Designing a minibinder against flagellar FliJ

Our target was the flagellar protein FliJ from Muricomes intestini, and our starting point was a 63-residue, three-helix binder.

Target: MKKIEHMTEEELNNQLKTIGEERENFERDMKKMQEAWEEENFKAARRYQRWEEMRERFSPEDTRMRNFINAHQNLMNAMKKRQQEISENAKTTYDKMQREWDMQEEDIFLQMCKLQEDRDKG

Starting binder: MSSEALERIDRILKRALRKVGNSNPDILEALAEPVRSFFEFLRAFGVSDEELIEMVREAYKSV

Modelled complex:
Amino acid sequence: MKKIEHMTEEELNNQLKTIGEERENFERDMKKMQEAWEEENFKAARRYQRWEEMRERFSPEDTRMRNFINAHQNLMNAMKKRQQEISENAKTTYDKMQREWDMQEEDIFLQMCKLQEDRDKG
Amino acid sequence: MSSEALERIDRILKRALRKVGNSNPDILEALAEPVRSFFEFLRAFGVSDEELIEMVREAYKSV
Repeated sequence: MKKIEHMTEEELNNQLKTIGEERENFERDMKKMQEAWEEENFKAARRYQRWEEMRERFSPEDTRMRNFINAHQNLMNAMKKRQQEISENAKTTYDKMQREWDMQEEDIFLQMCKLQEDRDKG
Repeated sequence: MSSEALERIDRILKRALRKVGNSNPDILEALAEPVRSFFEFLRAFGVSDEELIEMVREAYKSV
């Protein structure tokens, strides 16, 4: 972010407008990704149900088939874990970006107050 | 999606299934389709093809 202590009121307002546009674009992208995420969670639940049904049809006495089933279960678990990690990272990124934009806006508002105060004295 | 990455994942699953005495293409597709669909989702969030392939390879290393 550009350092703003020596900016004009017009430059400060332009920065506020830019921050607002960045926030709106980010919110739009995050909403699209959240919708995709919710849809994928629904599909994942159905995949696990189908996998459980298929797993029950294999004989537990077949050691080679049991090893295969365990391997595939490990893959399903790894995919779910990776999905959860991505979700947690996305939430953290969202919160970080909101905090950074809030701080930038607050800093700009404080400078605008300083400019108004200086004009009133001067 | 990269069709090369998908083909490699399918080959790993097919090889593993053949090792347990099964060559039924319907079972292979039932296993592979959910994995491909989930990997397309993970790729949309920035997971590389190499990481996806390694997930499959690691899971099946003992088969």

The site ran mostly along target helices, from M33 to I86, and mixed aromatics and methionines with charged residues such as E40, R47 and R82. Every structure and binding change you'll hear about was computed, and none was measured in the lab. Mutations always refer to the binder.

1. We began with V20A+L31S+P34E+Y60F. V20 had touched target R64, M65 and F68; L31, W51, M54, F68 and H72; P34, R47; and Y60, F68, A71 and H72. What this set did, basically, was boost predicted binding, and we carried it forward. E34 formed a salt bridge with target R47 and hydrogen bonds to W51 and H72. S31 also hydrogen-bonded to H72, while F60 gave up that bond but kept its packing. Satisfying these polar partners probably helped, though no mutation was tested alone.

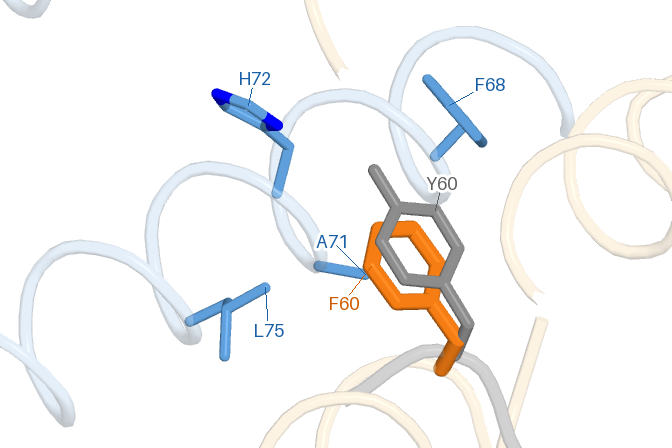
Y60F beside target F68, A71, H72 and L75, with the old side chain gray, the new one orange and target residues blue. Each close-up shows one of several predicted models, with close polar atoms joined by dashes; the discussion ignores those that don't recur across predictions.

2. Next came L17V+F38W. L17 had rested on target M65 and F68, and F38 on E40, A44, M76 and M79. With these installed, the binder was predicted to be about equivalent, so we left them behind. V17 lost M65, and W38 traded E40 and A44 for K80. A larger ring apparently offered no net gain.

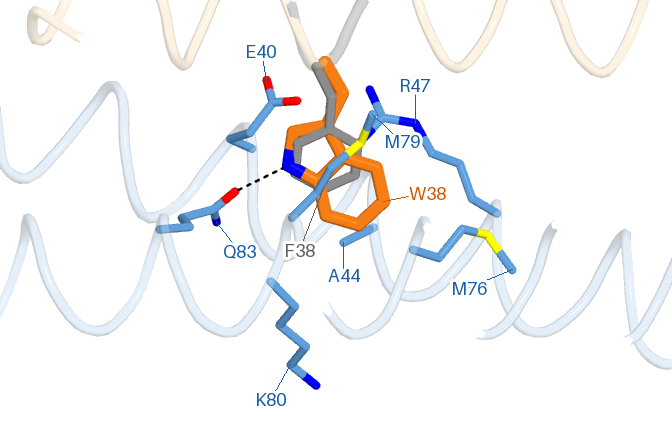
F38W among target E40, A44, M76, M79 and K80.

3. In L17M+F45Y+M55F+F60K, the old residues had covered target M65 and F68 (L17), M33, W37 and I86 (F45), A78 and M79 (M55), and F68, A71 and H72 (F60). In the model, this mutant badly underperformed the best design so far. It had no reliable placement on the target, so we couldn't read its contacts. Putting a charge into the aromatic patch at position 60 was one plausible cause.

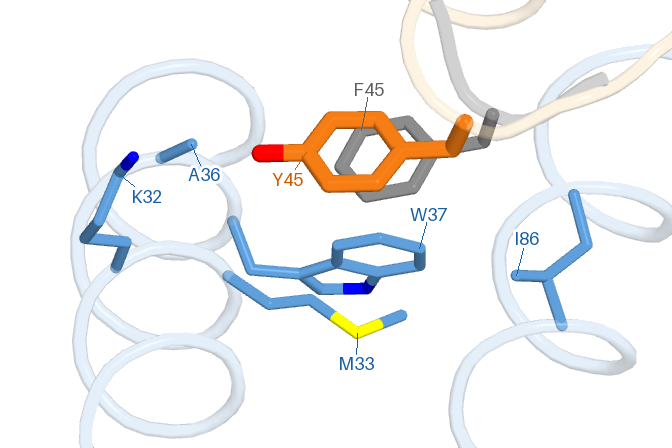
F45Y with target M33, A36, W37 and I86.

4. E34F+F60L replaced the glutamate bonded to target R47, W51 and H72, and the ring lying on F68, A71 and H72. This mutant was predicted to bind less tightly than the best design so far. F34 found nonpolar contacts, including target Y48 and M79, but could make none of the polar bonds, and L60 reached only A71. Either loss could have mattered.

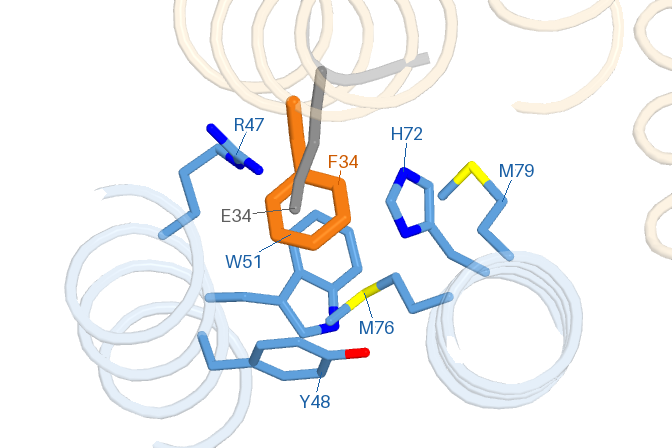
E34F near target R47, Y48, W51, H72 and M76.

5. Then we had F38L+L42V+E51S+F60Y. F38 had touched target E40, A44, M76 and M79; L42, M79 and Q83; and F60, F68, A71 and H72. E51 had paired with R82. The calculation suggested poorer binding. The salt bridge vanished, V42 only grazed M79, and L38 lost A44. Y60 gained a hydrogen bond to target H72 as S31 lost its own. The shorter side chains probably left this end underpacked.

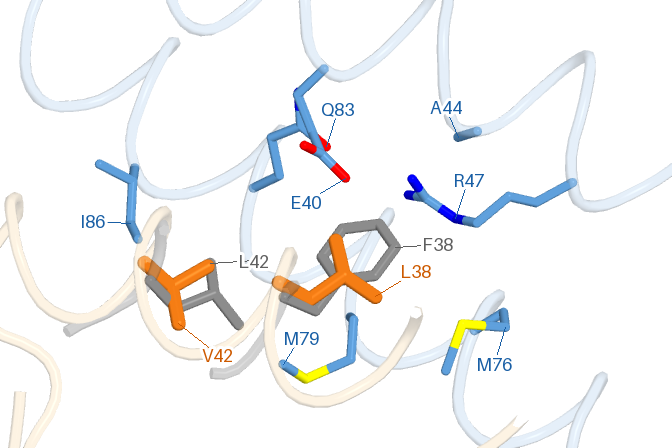
F38L+L42V near target E40, A44, M76, M79 and Q83.

6. In K19R+A20L+E34K+F41Y, K19 had brushed target R64, A20 had touched R64 and M65, E34 had bonded to R47, W51 and H72, and F41 had met A36, W37, E40 and Q83. This mutant was modelled as engaging the target far less strongly than the best design so far. K34 stayed beside R47 without those bonds, R19 had no stable partner, L20 traded M65 for F68, and Y41 lost E40. Reversing the charge beside an arginine was the likeliest culprit.

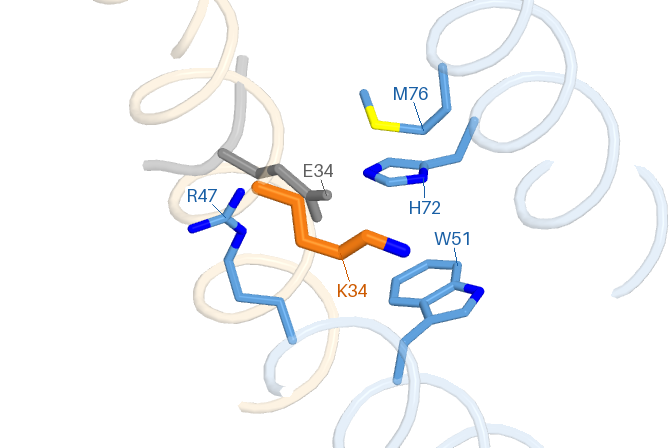
E34K beside target R47, W51, H72 and M76.

7. S37G+F38K changed a serine that only skimmed target E40 and R47, and the ring against E40, A44, M76 and M79. What the pair did was improve predicted binding, and it became the best design so far. G37 remained marginal. K38 formed a salt bridge with target E40 and a hydrogen bond to Q83, still packing against M76 and M79, although it sat near the like charge of R47. Lysine's greasy stem and charged tip seemed to suit this mixed surface, but glycine may have contributed too.

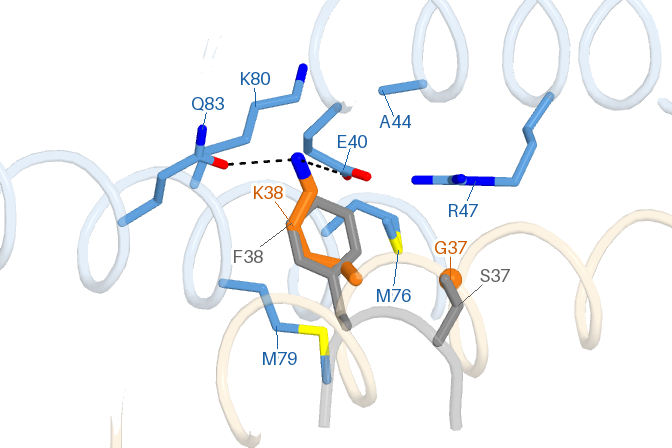
S37G+F38K near target E40, R47, M76, M79 and Q83.

8. A20G+D26A trimmed A20, which lay against target R64 and M65, and D26, which hardly reached R50, M54 and R57. With these installed, the binder came out equivalent in the prediction, and we kept neither. Both new residues made only glancing contact, while binder I27 picked up target M65. These positions apparently contributed little.

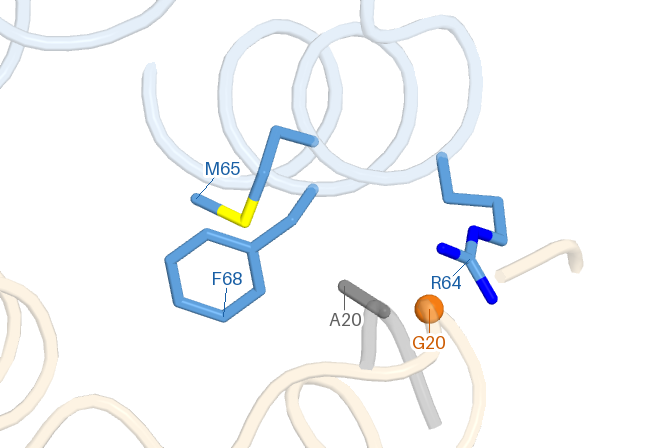
A20G near target R64, M65 and F68.

9. Now consider G21Y+F45Y+A59I+F60H. G21 had been just within reach of target R64, F45 on M33, W37 and I86, A59 on L75, and F60 on F68, A71 and H72. With these in place, predicted binding fell far below the best design so far. Y21 and I59 added contacts, but Y45 lost target I86, H60 lost H72, and binder L17, A20 and N22 all lost M65. More polar rings may have fitted poorly, or the added bulk may have shifted the binder.

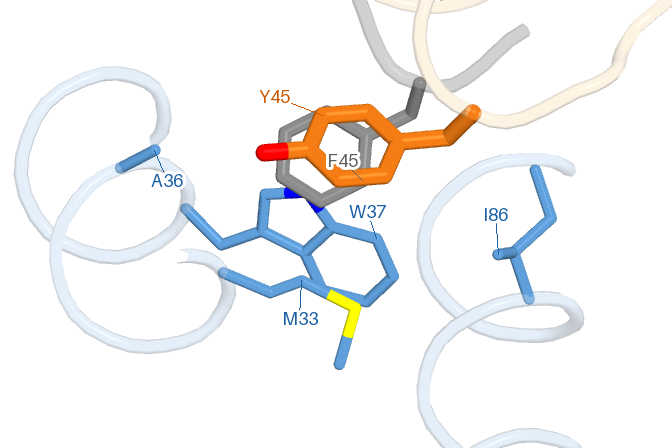
F45Y against target M33, A36, W37 and I86.

10. I27V+F45L shortened I27, which touched target W51, M54 and F58, and F45, which touched M33, W37 and I86. This mutant was expected to bind about as tightly as the best design so far, which we retained. V27 kept only F58, and L45 kept W37 and I86. So position 45 apparently didn't require a ring.

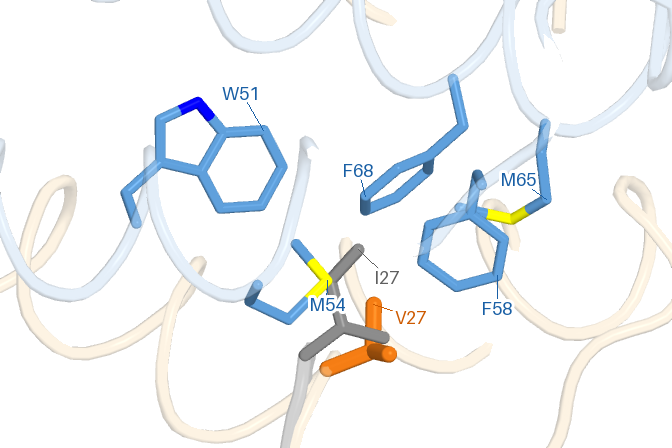
I27V near target W51, M54 and F58.

11. In A30G+F39M+F45H+M55I, A30 had met target W51 and M54, F39 had grazed M79, F45 had covered M33, W37 and I86, and M55 had lain on A78 and M79. The model pointed to weaker binding. M39 gained packing on M79, and H45 kept its neighbours and hydrogen-bonded to W37, but G30 and I55 nearly lost touch with the target. Lost packing, or a polar ring in a greasy spot, could explain it.

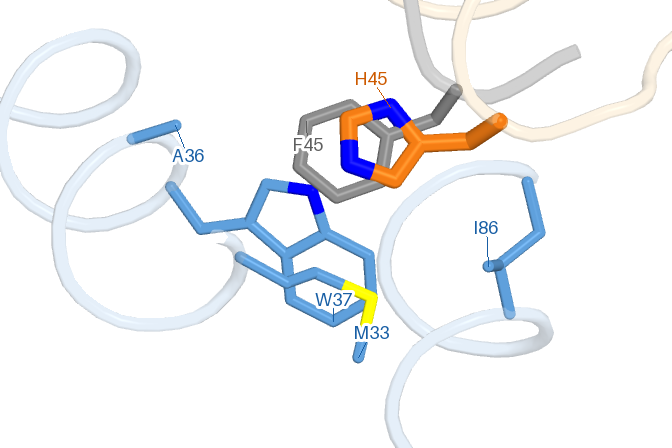
F45H beside target M33, W37 and I86.

12. K19Y+L52P altered two residues at the fringe, near target R64 and M79 respectively. The mutant engaged the target about as strongly as the best design so far, by prediction, and wasn't adopted. Both replacements stayed at the fringe, which probably explained the tolerance, even for a proline in a helix.

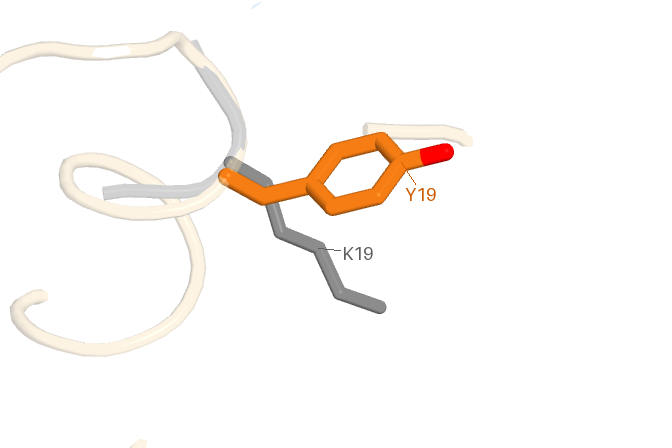
K19Y, with no target residue close enough to be drawn.

13. For I27L+A59F, recall that I27 touched target W51, M54 and F58, and A59 touched L75. What these did was leave predicted binding about as it was, so we moved on without them. L27 kept the same partners, and F59 added target N74 and A78. Extra contact evidently needn't mean a better design.

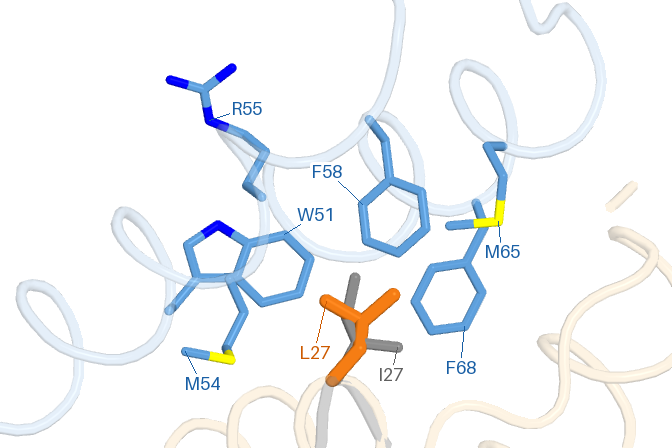
I27L beside target W51, M54 and F58.

14. V35L+K38Q changed the valine on target L75 and the lysine that bonded to E40 and Q83 and lay along M76 and M79. With these installed, we had a predicted inferior binder. L35 added target H72, but Q38 kept only M79, and binder I27 and A30 lost W51. Removing the charge probably hurt, though the larger leucine may also have displaced its helix.

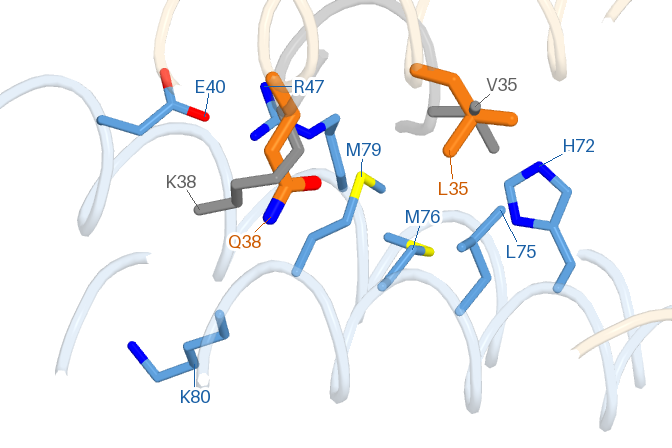
V35L+K38Q near target E40, H72, L75, M76 and M79.

15. In F39D+F41Y+F45D+E51K, F39 had skimmed target M79, F41 had touched W37, E40 and Q83, F45 had covered M33, W37 and I86, and E51 had paired with R82. This mutant trailed the best design so far by a wide predicted margin, and the model couldn't place it with confidence. An aspartate facing a hydrophobic patch and a lysine facing an arginine were both plausible causes.

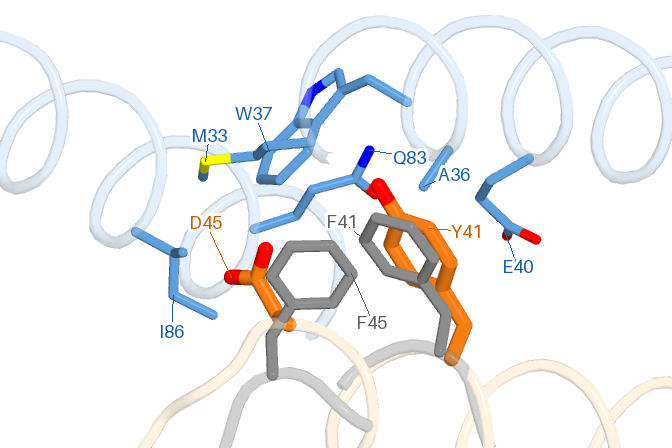
F41Y+F45D, laid onto the earlier design's pose, near target M33, W37, E40, Q83 and I86.

16. A30N+E33L+K38R+L52I involved A30 on target W51 and M54, E33 paired with R50, K38 bonded to E40 and Q83, and L52 at the edge of M79. The mutant was predicted to bind less tightly than the best design so far. N30 exchanged its packing for a hydrogen bond to R50, L33 lost the salt bridge, and I52 stayed peripheral. R38 kept lysine's bonds but lost M76. The damage may well have been shared.

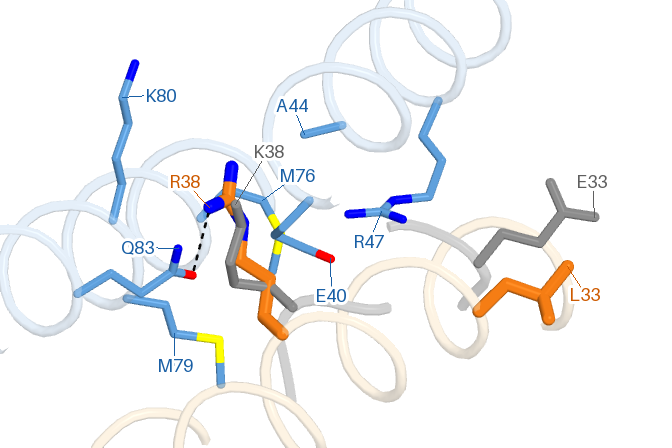
E33L+K38R near target E40, R47, M76, M79 and Q83.

Our overall best was therefore mutant 7, carrying V20A+L31S+P34E+S37G+F38K+Y60F. It was predicted to bind far better than the start, with a confidently modelled interface.

Final binder: MSSEALERIDRILKRALRKAGNSNPDILEASAEEVRGKFEFLRAFGVSDEELIEMVREAFKSV

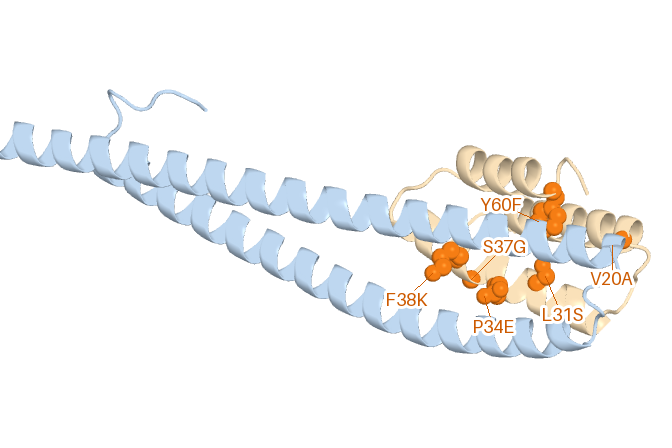
The final complex, with the target pale blue, the binder pale orange and side chains that differ from the start as orange spheres.

So what did this target want? Bearing in mind that mutations always came in groups, the predictions favored polar side chains in the middle of the interface: serine at binder position 31 for target H72, glutamate at 34 among R47, W51 and H72, and lysine at 38 for E40 and Q83. The best design also kept E33 and E51 opposite target R50 and R82.

Around these, the predictions favored nonpolar packing: phenylalanine at binder position 60 against target F68 and H72, phenylalanine or leucine at 45 against W37 and I86, and F41, L42, M55 and A30 left in place. Binder positions 19, 26, 27 and 52 tolerated the changes that came in neutral mutants. The things to avoid appeared to be positive charge at 34 or 51, more polar residues at 45 or 60, and giving up salt bridges or close packing for extra contacts elsewhere.